Designing a nanobody against the protease inhibitor Inh

The target is the protease inhibitor Inh from Hyphomicrobiales.

Target sequence: MRTARLPSDRSPCRFLMPLIVLAVFAGAPARAEEPLSSVIADGKPWEMIVVKRKASNILVFRPDGGGTISDSLVSINPTWRAAPGGICIRPRPEEAEKCLQLTRTKAGIEASQNGKTVWVLKR

Starting nanobody, numbered sequentially rather than by an antibody scheme: QVQLQESGGGLVQAGGSLRLSCAASGSTGELLWTGWYRQAPGKEREFVAGIFSDGKTNYADSVKGRFTISRDNDTVYLQMNSLKPEDTAVYYCAAITMSEDLIDVLKRYWGQGTQVTVSS

Backbone model:
């Protein structure tokens, strides 16, 4: 007769840990210091000043990585992604990505390439 | 760098017709829009008509039904019918390309203009 039928599970363990497991956070909270690419890509329009000329465009980047750059007559539909300290933009699917560094200034959000500001975004 | 060359301007009697041409040359970058503006003496340059790369067209209200824009390859045409003295102006071709320069994403070019004079 085997007596190995131990009530070895006498402490059903209760898994009191389930209450402690509730400390598993539902998700990583957003931080107050969001990247400037996320600030830009809120789905709302920005005045995009092209520094080489006084004319400006309207820029809309969306959280999903899509967007528009337009003037009164024409529009293109670039895509964008975050990059360290900046944003990378693909003007069309067949074009190479182009990356800019972003800085907050009194003038707005400045985008630069090789240390030269090329765009100023204003709201 | 796109160059725009207008032709077809001249003197015509009211009620007559002219056909303007705008030939684009230079960089083979994609033209997103090509069209016409005009400037009468002492007035601001105003939009007349345009054609998008997908073939859609748009017109100023003052020319709807009288003017027709069309495109054949790199040449855009403006057929102007039922001309009026108030159509007298220098007509400028304009084009918008997607710039190859990352800095200037949408780039606009202008022709030198062609005179249209409509006598009463």
């Amino acid at each position: 007769m085997r007596t190995a039928r131990l009530p070895s599970d006498r402490s059903p363990c209760r898994f009191l840990m389930p209450l402690i497991v509730l400390a598993v956070f539902a998700g990583a909270p957003a931080r107050a210091e969001e990247p400037l690419s996320s600030v830009i890509a809120d789905g709302k329009p920005w005045e995009m000043i092209v520094v080489k000329r006084k004319a400006s465009n309207i820029l809309v980047f969306r959280p999903d990585g899509g967007g528009t750059i337009s003037d009164s007559l024409v529009s293109i539909n670039p895509t964008w992604r975050a990059a360290p300290g900046g944003i990378c933009i693909r003007p069309r699917p067949e074009e190479a990505e182009k990356c800019l560094q972003l800085t907050r200034t009194k003038a707005g959000i400045e985008a630069s390439q090789n240390g030269k500001t090329v765009w100023v975004l204003k709201r | 760098q796109v160059q725009l060359q207008e032709s077809g301007g001249g003197l015509v009697q009211a009620g007559g017709s002219l056909r303007l041409s705008c030939a684009a040359s230079g960089s083979t970058g994609e033209l997103l829009w090509t069209g016409w503006y005009r400037q009468a003496p002492g007035k601001e340059r105003e939009f007349v008509a345009g054609i998008f790369s997908d073939g859609k067209t748009n017109y100023a209200d003052s020319v709807k039904g009288r003017f027709t824009i069309s495109r054949d390859n790199d040449t855009v045409y403006l057929q102007m019918n039922s001309l009026k003295p108030e159509d007298t102006a220098v007509y400028y071709c304009a084009a918008i390309t997607m710039s190859e320069d990352l800095i200037d994403v949408l780039k606009r070019y202008w022709g030198q203009g062609t005179q249209v004079t409509v006598s009463s």

All structures and binding outcomes here are computed predictions, not measurements.

Q: Trial 1 makes the mutation E30R in the binder's CDR1, where E30 forms a salt bridge with target R92. What does reversing the charge do?

A: It is predicted to improve binding, and this variant becomes the working design. R30 pairs with target E95 but lies near the positive R92. One salt bridge replaces another, so the contacts alone do not explain the gain.

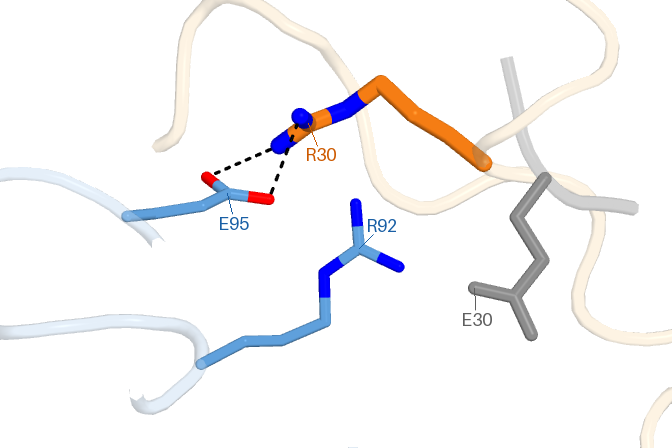
E30R beside target R92 and E95, with the old side chain gray, the new one orange and target residues blue. In every panel, a dashed line is a polar contact in that particular model; a bond that most other predictions lack is treated as absent in the text.

Q: Trial 2 tries D104L+L106V in CDR3. D104 forms a salt bridge with target R53, and L106 rests against target S70, D71 and V74. How does the pair fare?

A: The calculation disfavors it. L104 moves to target I69, I89 and P91, while V106 meets N57 and I69. Binder V105 also leaves target I69 and W119. The lost salt bridge and rearranged loop may outweigh the new hydrophobic contacts.

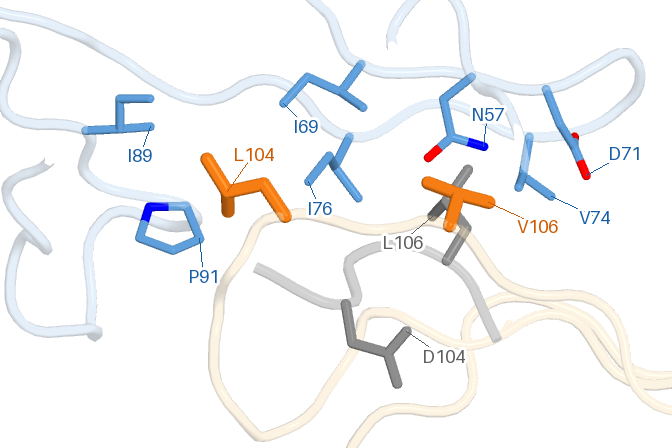
D104L+L106V with target N57, I69, D71, V74, I89 and P91.

Q: Trial 3 combines W33G+D104Q. W33 in CDR1 lies against target L73 and V74, and D104 pairs with target R53. What follows?

A: Binding is predicted to be greatly impaired. G33 only grazes target V74, while Q104 keeps a hydrogen bond to R53 without the charge pairing. Removing the large ring from a hydrophobic patch is a likely cost, though the two mutations are not separated.

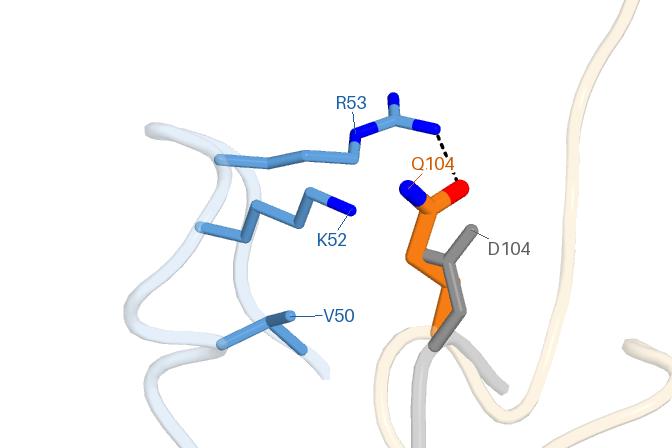
D104Q with target V50, K52 and R53.

Q: Trial 4 makes R30E+W33F. R30 pairs with target E95, and W33 covers target L73 and V74. What is the effect?

A: The pair is strongly disfavored. E30 regains its salt bridge with target R92, and F33 reaches L73 but not V74. Undoing the first mutation probably explains part of the loss, and the smaller ring may add the rest.

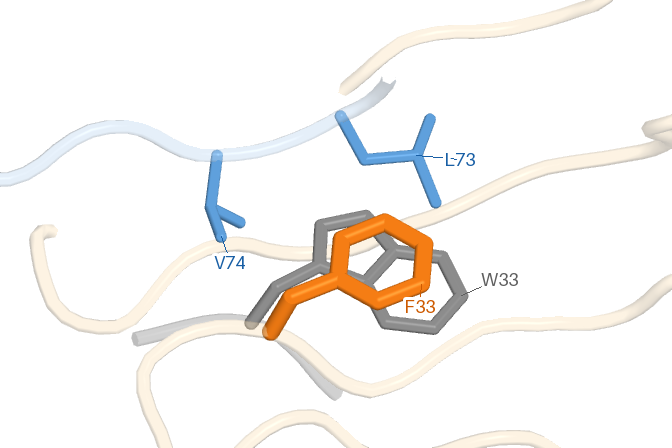
W33F with target L73 and V74.

Q: Trial 5 introduces L32G+K107R. L32 in CDR1 touches target V74 and I76, while K107 in CDR3 sits near the like-charged target R53. What happens?

A: This is predicted to impair binding severely. The variant cannot be placed reliably on the target, so its contacts are unknown. Glycine may remove useful packing and loosen CDR1, while arginine keeps the positive charge.

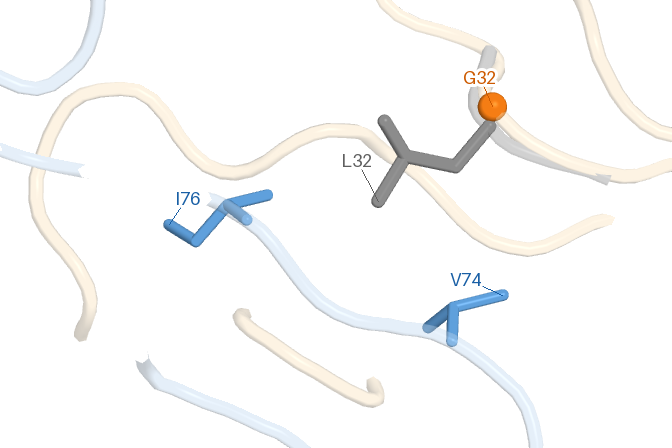
L32G overlaid on the working design's pose, with target V74 and I76.

Q: Trial 6 is R30F+K107Y. R30 sits by target E95 and R92, and K107 by target R53. How do two aromatic residues compare?

A: They are disfavored by the calculation. F30 leans on target R92 and Y107 on R53. Both like-charge encounters disappear, but so does the salt bridge to target E95, which may matter more.

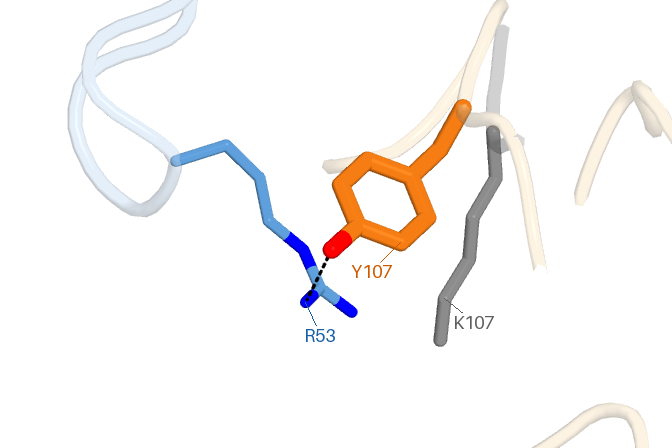
K107Y with target R53.

Q: Trial 7 tests D104Q+L106H. D104 pairs with target R53, and L106 contacts target S70, D71 and V74. What does the calculation say?

A: It strongly disfavors the pair, and no dependable binding arrangement emerges. Losing the negative charge and putting a polar ring near target V74 are both plausible costs, but there are no contacts to confirm either.

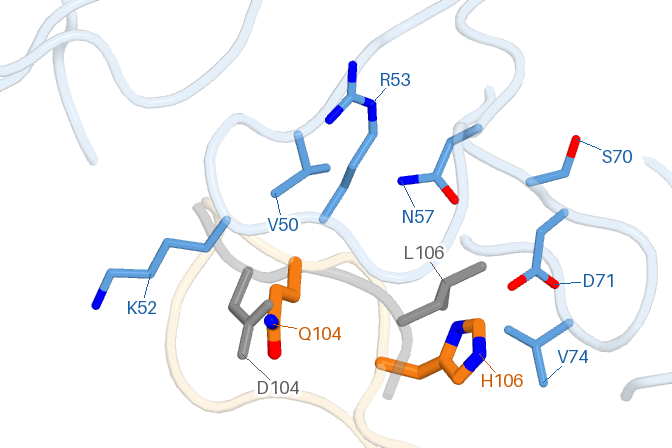
D104Q+L106H with target K52, R53, N57, S70, D71 and V74.

Q: Trial 8 makes I103S+L106F in CDR3. I103 touches target V118, and L106 contacts target S70, D71 and V74. How does this pair fare?

A: It is strongly favored and joins the working design. S103 still touches target V118. F106 keeps the leucine's partners and adds target N57, I69 and I76. The ring probably fills this partly hydrophobic surface better, although a contribution from serine cannot be excluded.

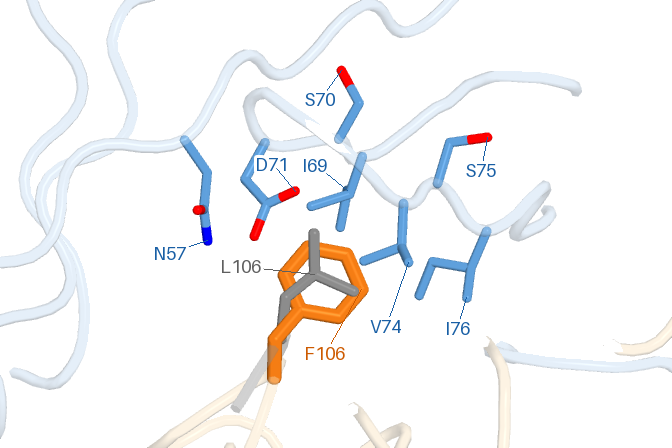
L106F with target N57, I69, S70, D71, V74 and I76.

Q: Trial 9 makes W33I alone, where tryptophan lies against target L73 and V74. What does a branched hydrophobic side chain do here?

A: It is predicted to impair binding greatly. I33 touches the same two residues, but binder F52 loses contact with target L73. Every smaller residue tried at position 33 accompanies a large loss, suggesting that tryptophan's broad ring matters beyond simple hydrophobicity.

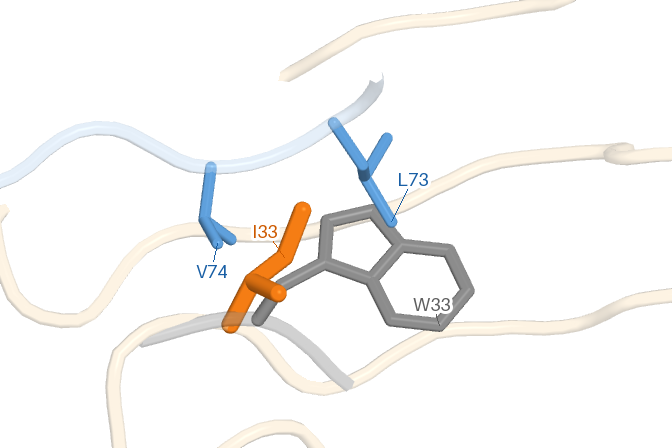
W33I with target L73 and V74.

Q: Trial 10 tries R108Y in CDR3, where R108 forms a salt bridge with target D71. What changes?

A: Predicted binding is about the same, and the working design keeps R108. Y108 hydrogen-bonds to target D71 and rests on R53, while binder D104 gains a salt bridge with target K52. These contacts may offset the lost charge pair.

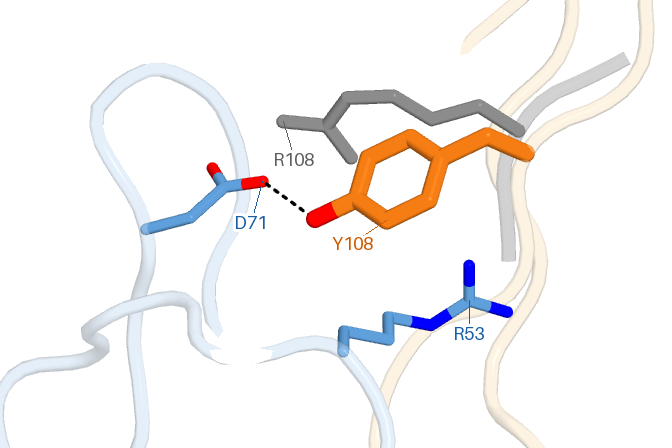
R108Y with target R53 and D71.

Q: Trial 11 combines M98E+F106M in CDR3. M98 touches target I76, P91, R92 and E95, while F106 spans target N57, I69, S70, D71, V74 and I76. What is the result?

A: The calculation heavily disfavors it. E98 only brushes target E95, and binder R30 loses its salt bridge to that residue. M106 keeps all the ring's partners except D71. A charge probably suits the methionine's site poorly, though losing the ring may also cost.

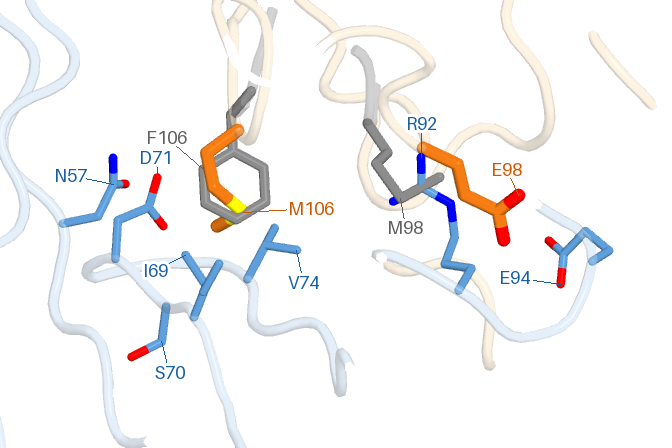
M98E+F106M with target N57, I69, D71, V74, R92 and E94.

Q: Trial 12 is L102F+F106Y. L102 in CDR3 touches target K98, L100 and W119, with a backbone hydrogen bond to W119. F106 covers the surface around target I69 and V74. How do larger side chains fare?

A: A large impairment of binding is predicted. F102 meets target I89, P91, K98 and W119 but loses the backbone bond. Y106 hydrogen-bonds to the backbone of target I69 and keeps V74 and I76, while leaving N57, S70 and D71. The hydroxyl may displace the ring, or F102 may be too bulky.

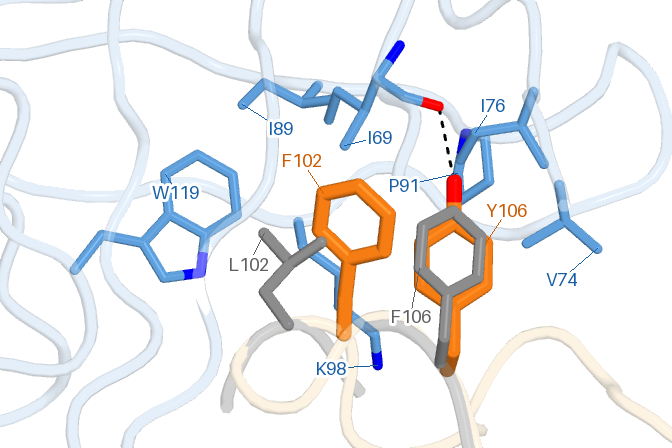
L102F+F106Y with target I69, V74, I76, I89, P91, K98 and W119.

Q: Trial 13 makes L102I+V105P in CDR3. L102 contacts target K98, L100 and W119, and V105 touches target M48 and W119. What follows?

A: The pair is predicted to improve binding and enters the working design. I102 settles against target I69, I89, P91 and K98, and P105 against M48 and I69. Binder D101 gains a salt bridge with target K98, and binder S103 now makes a backbone hydrogen bond to target W119. Proline may steady a well-fitting loop shape, but neither mutation is tested alone.

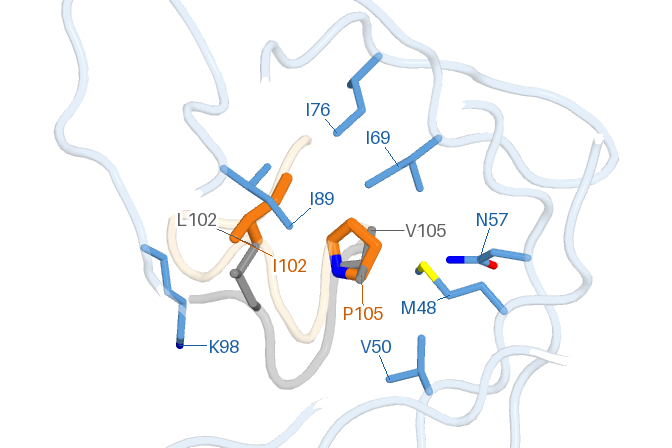
L102I+V105P with target M48, V50, I69, I89 and K98.

Q: Trial 14 tries L32W, where leucine touches target V74 and I76. What does the larger side chain do?

A: It is strongly disfavored. W32 keeps only target V74. Binder F52 loses target L73, and the salt bridge from binder D101 to target K98 breaks. The bulk may shift the binder enough to disturb other loops.

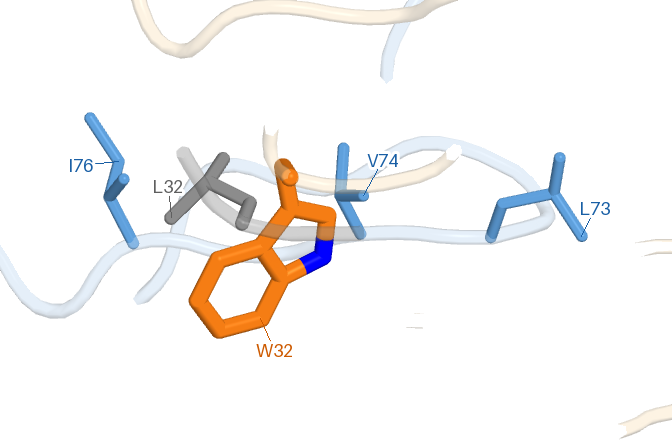
L32W with target L73, V74 and I76.

Q: Trial 15 makes F52L in CDR2, where F52 rests on target L73. What is the effect?

A: Predicted binding is essentially unchanged, so F52 stays. L52 makes only glancing contact with target L73 and V74, suggesting that this position contributes little.

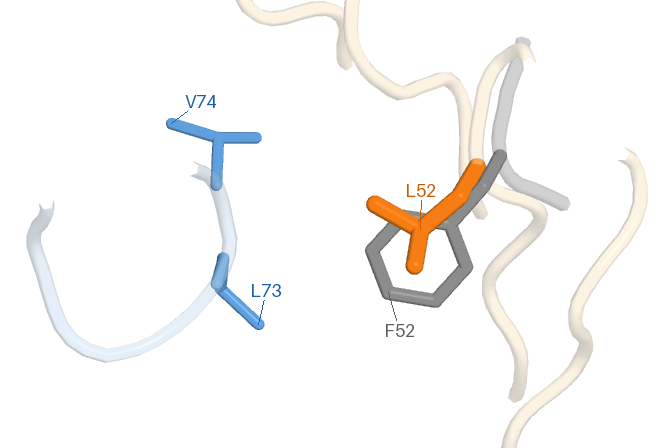
F52L with target L73 and V74.

The best design carries E30R+L102I+I103S+V105P+L106F and is strongly favored over the start by the calculation.

Final sequence: QVQLQESGGGLVQAGGSLRLSCAASGSTGRLLWTGWYRQAPGKEREFVAGIFSDGKTNYADSVKGRFTISRDNDTVYLQMNSLKPEDTAVYYCAAITMSEDISDPFKRYWGQGTQVTVSS

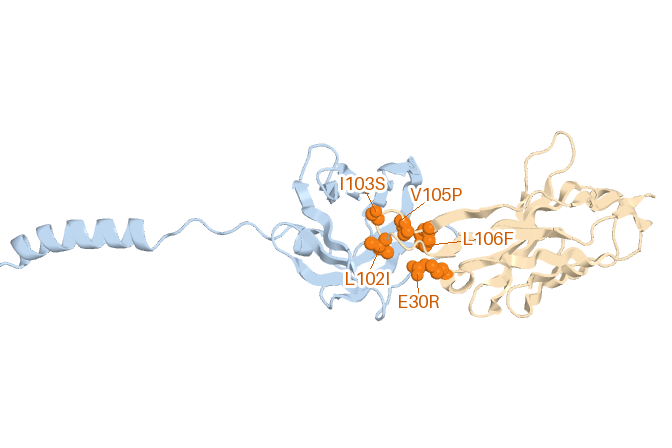
The final complex, with the target pale blue, the binder pale orange and side chains that differ from the start as orange spheres.

Against this target, the predictions favor closely fitted hydrophobic side chains over target I69, L73, V74 and I76. On the binder, single mutations support tryptophan at 33 and a medium-sized leucine at 32. Paired mutations point to phenylalanine at 106 and methionine at 98, along with a CDR3 containing I102, S103 and P105 that reaches target M48, I89 and W119.

Around that core, the favored design pairs binder R30 with target E95, binder D101 with target K98, and binder D104 with target R53. Binder positions 52 and 108 tolerate the substitutions tried. The predictions argue against shrinking W33 or giving position 32 a bulky ring. With less certainty, because these mutations come in pairs, they also disfavor glycine at 32, a negative charge at 98, phenylalanine at 102, loss of the acid at 104, and smaller or more polar residues in place of F106.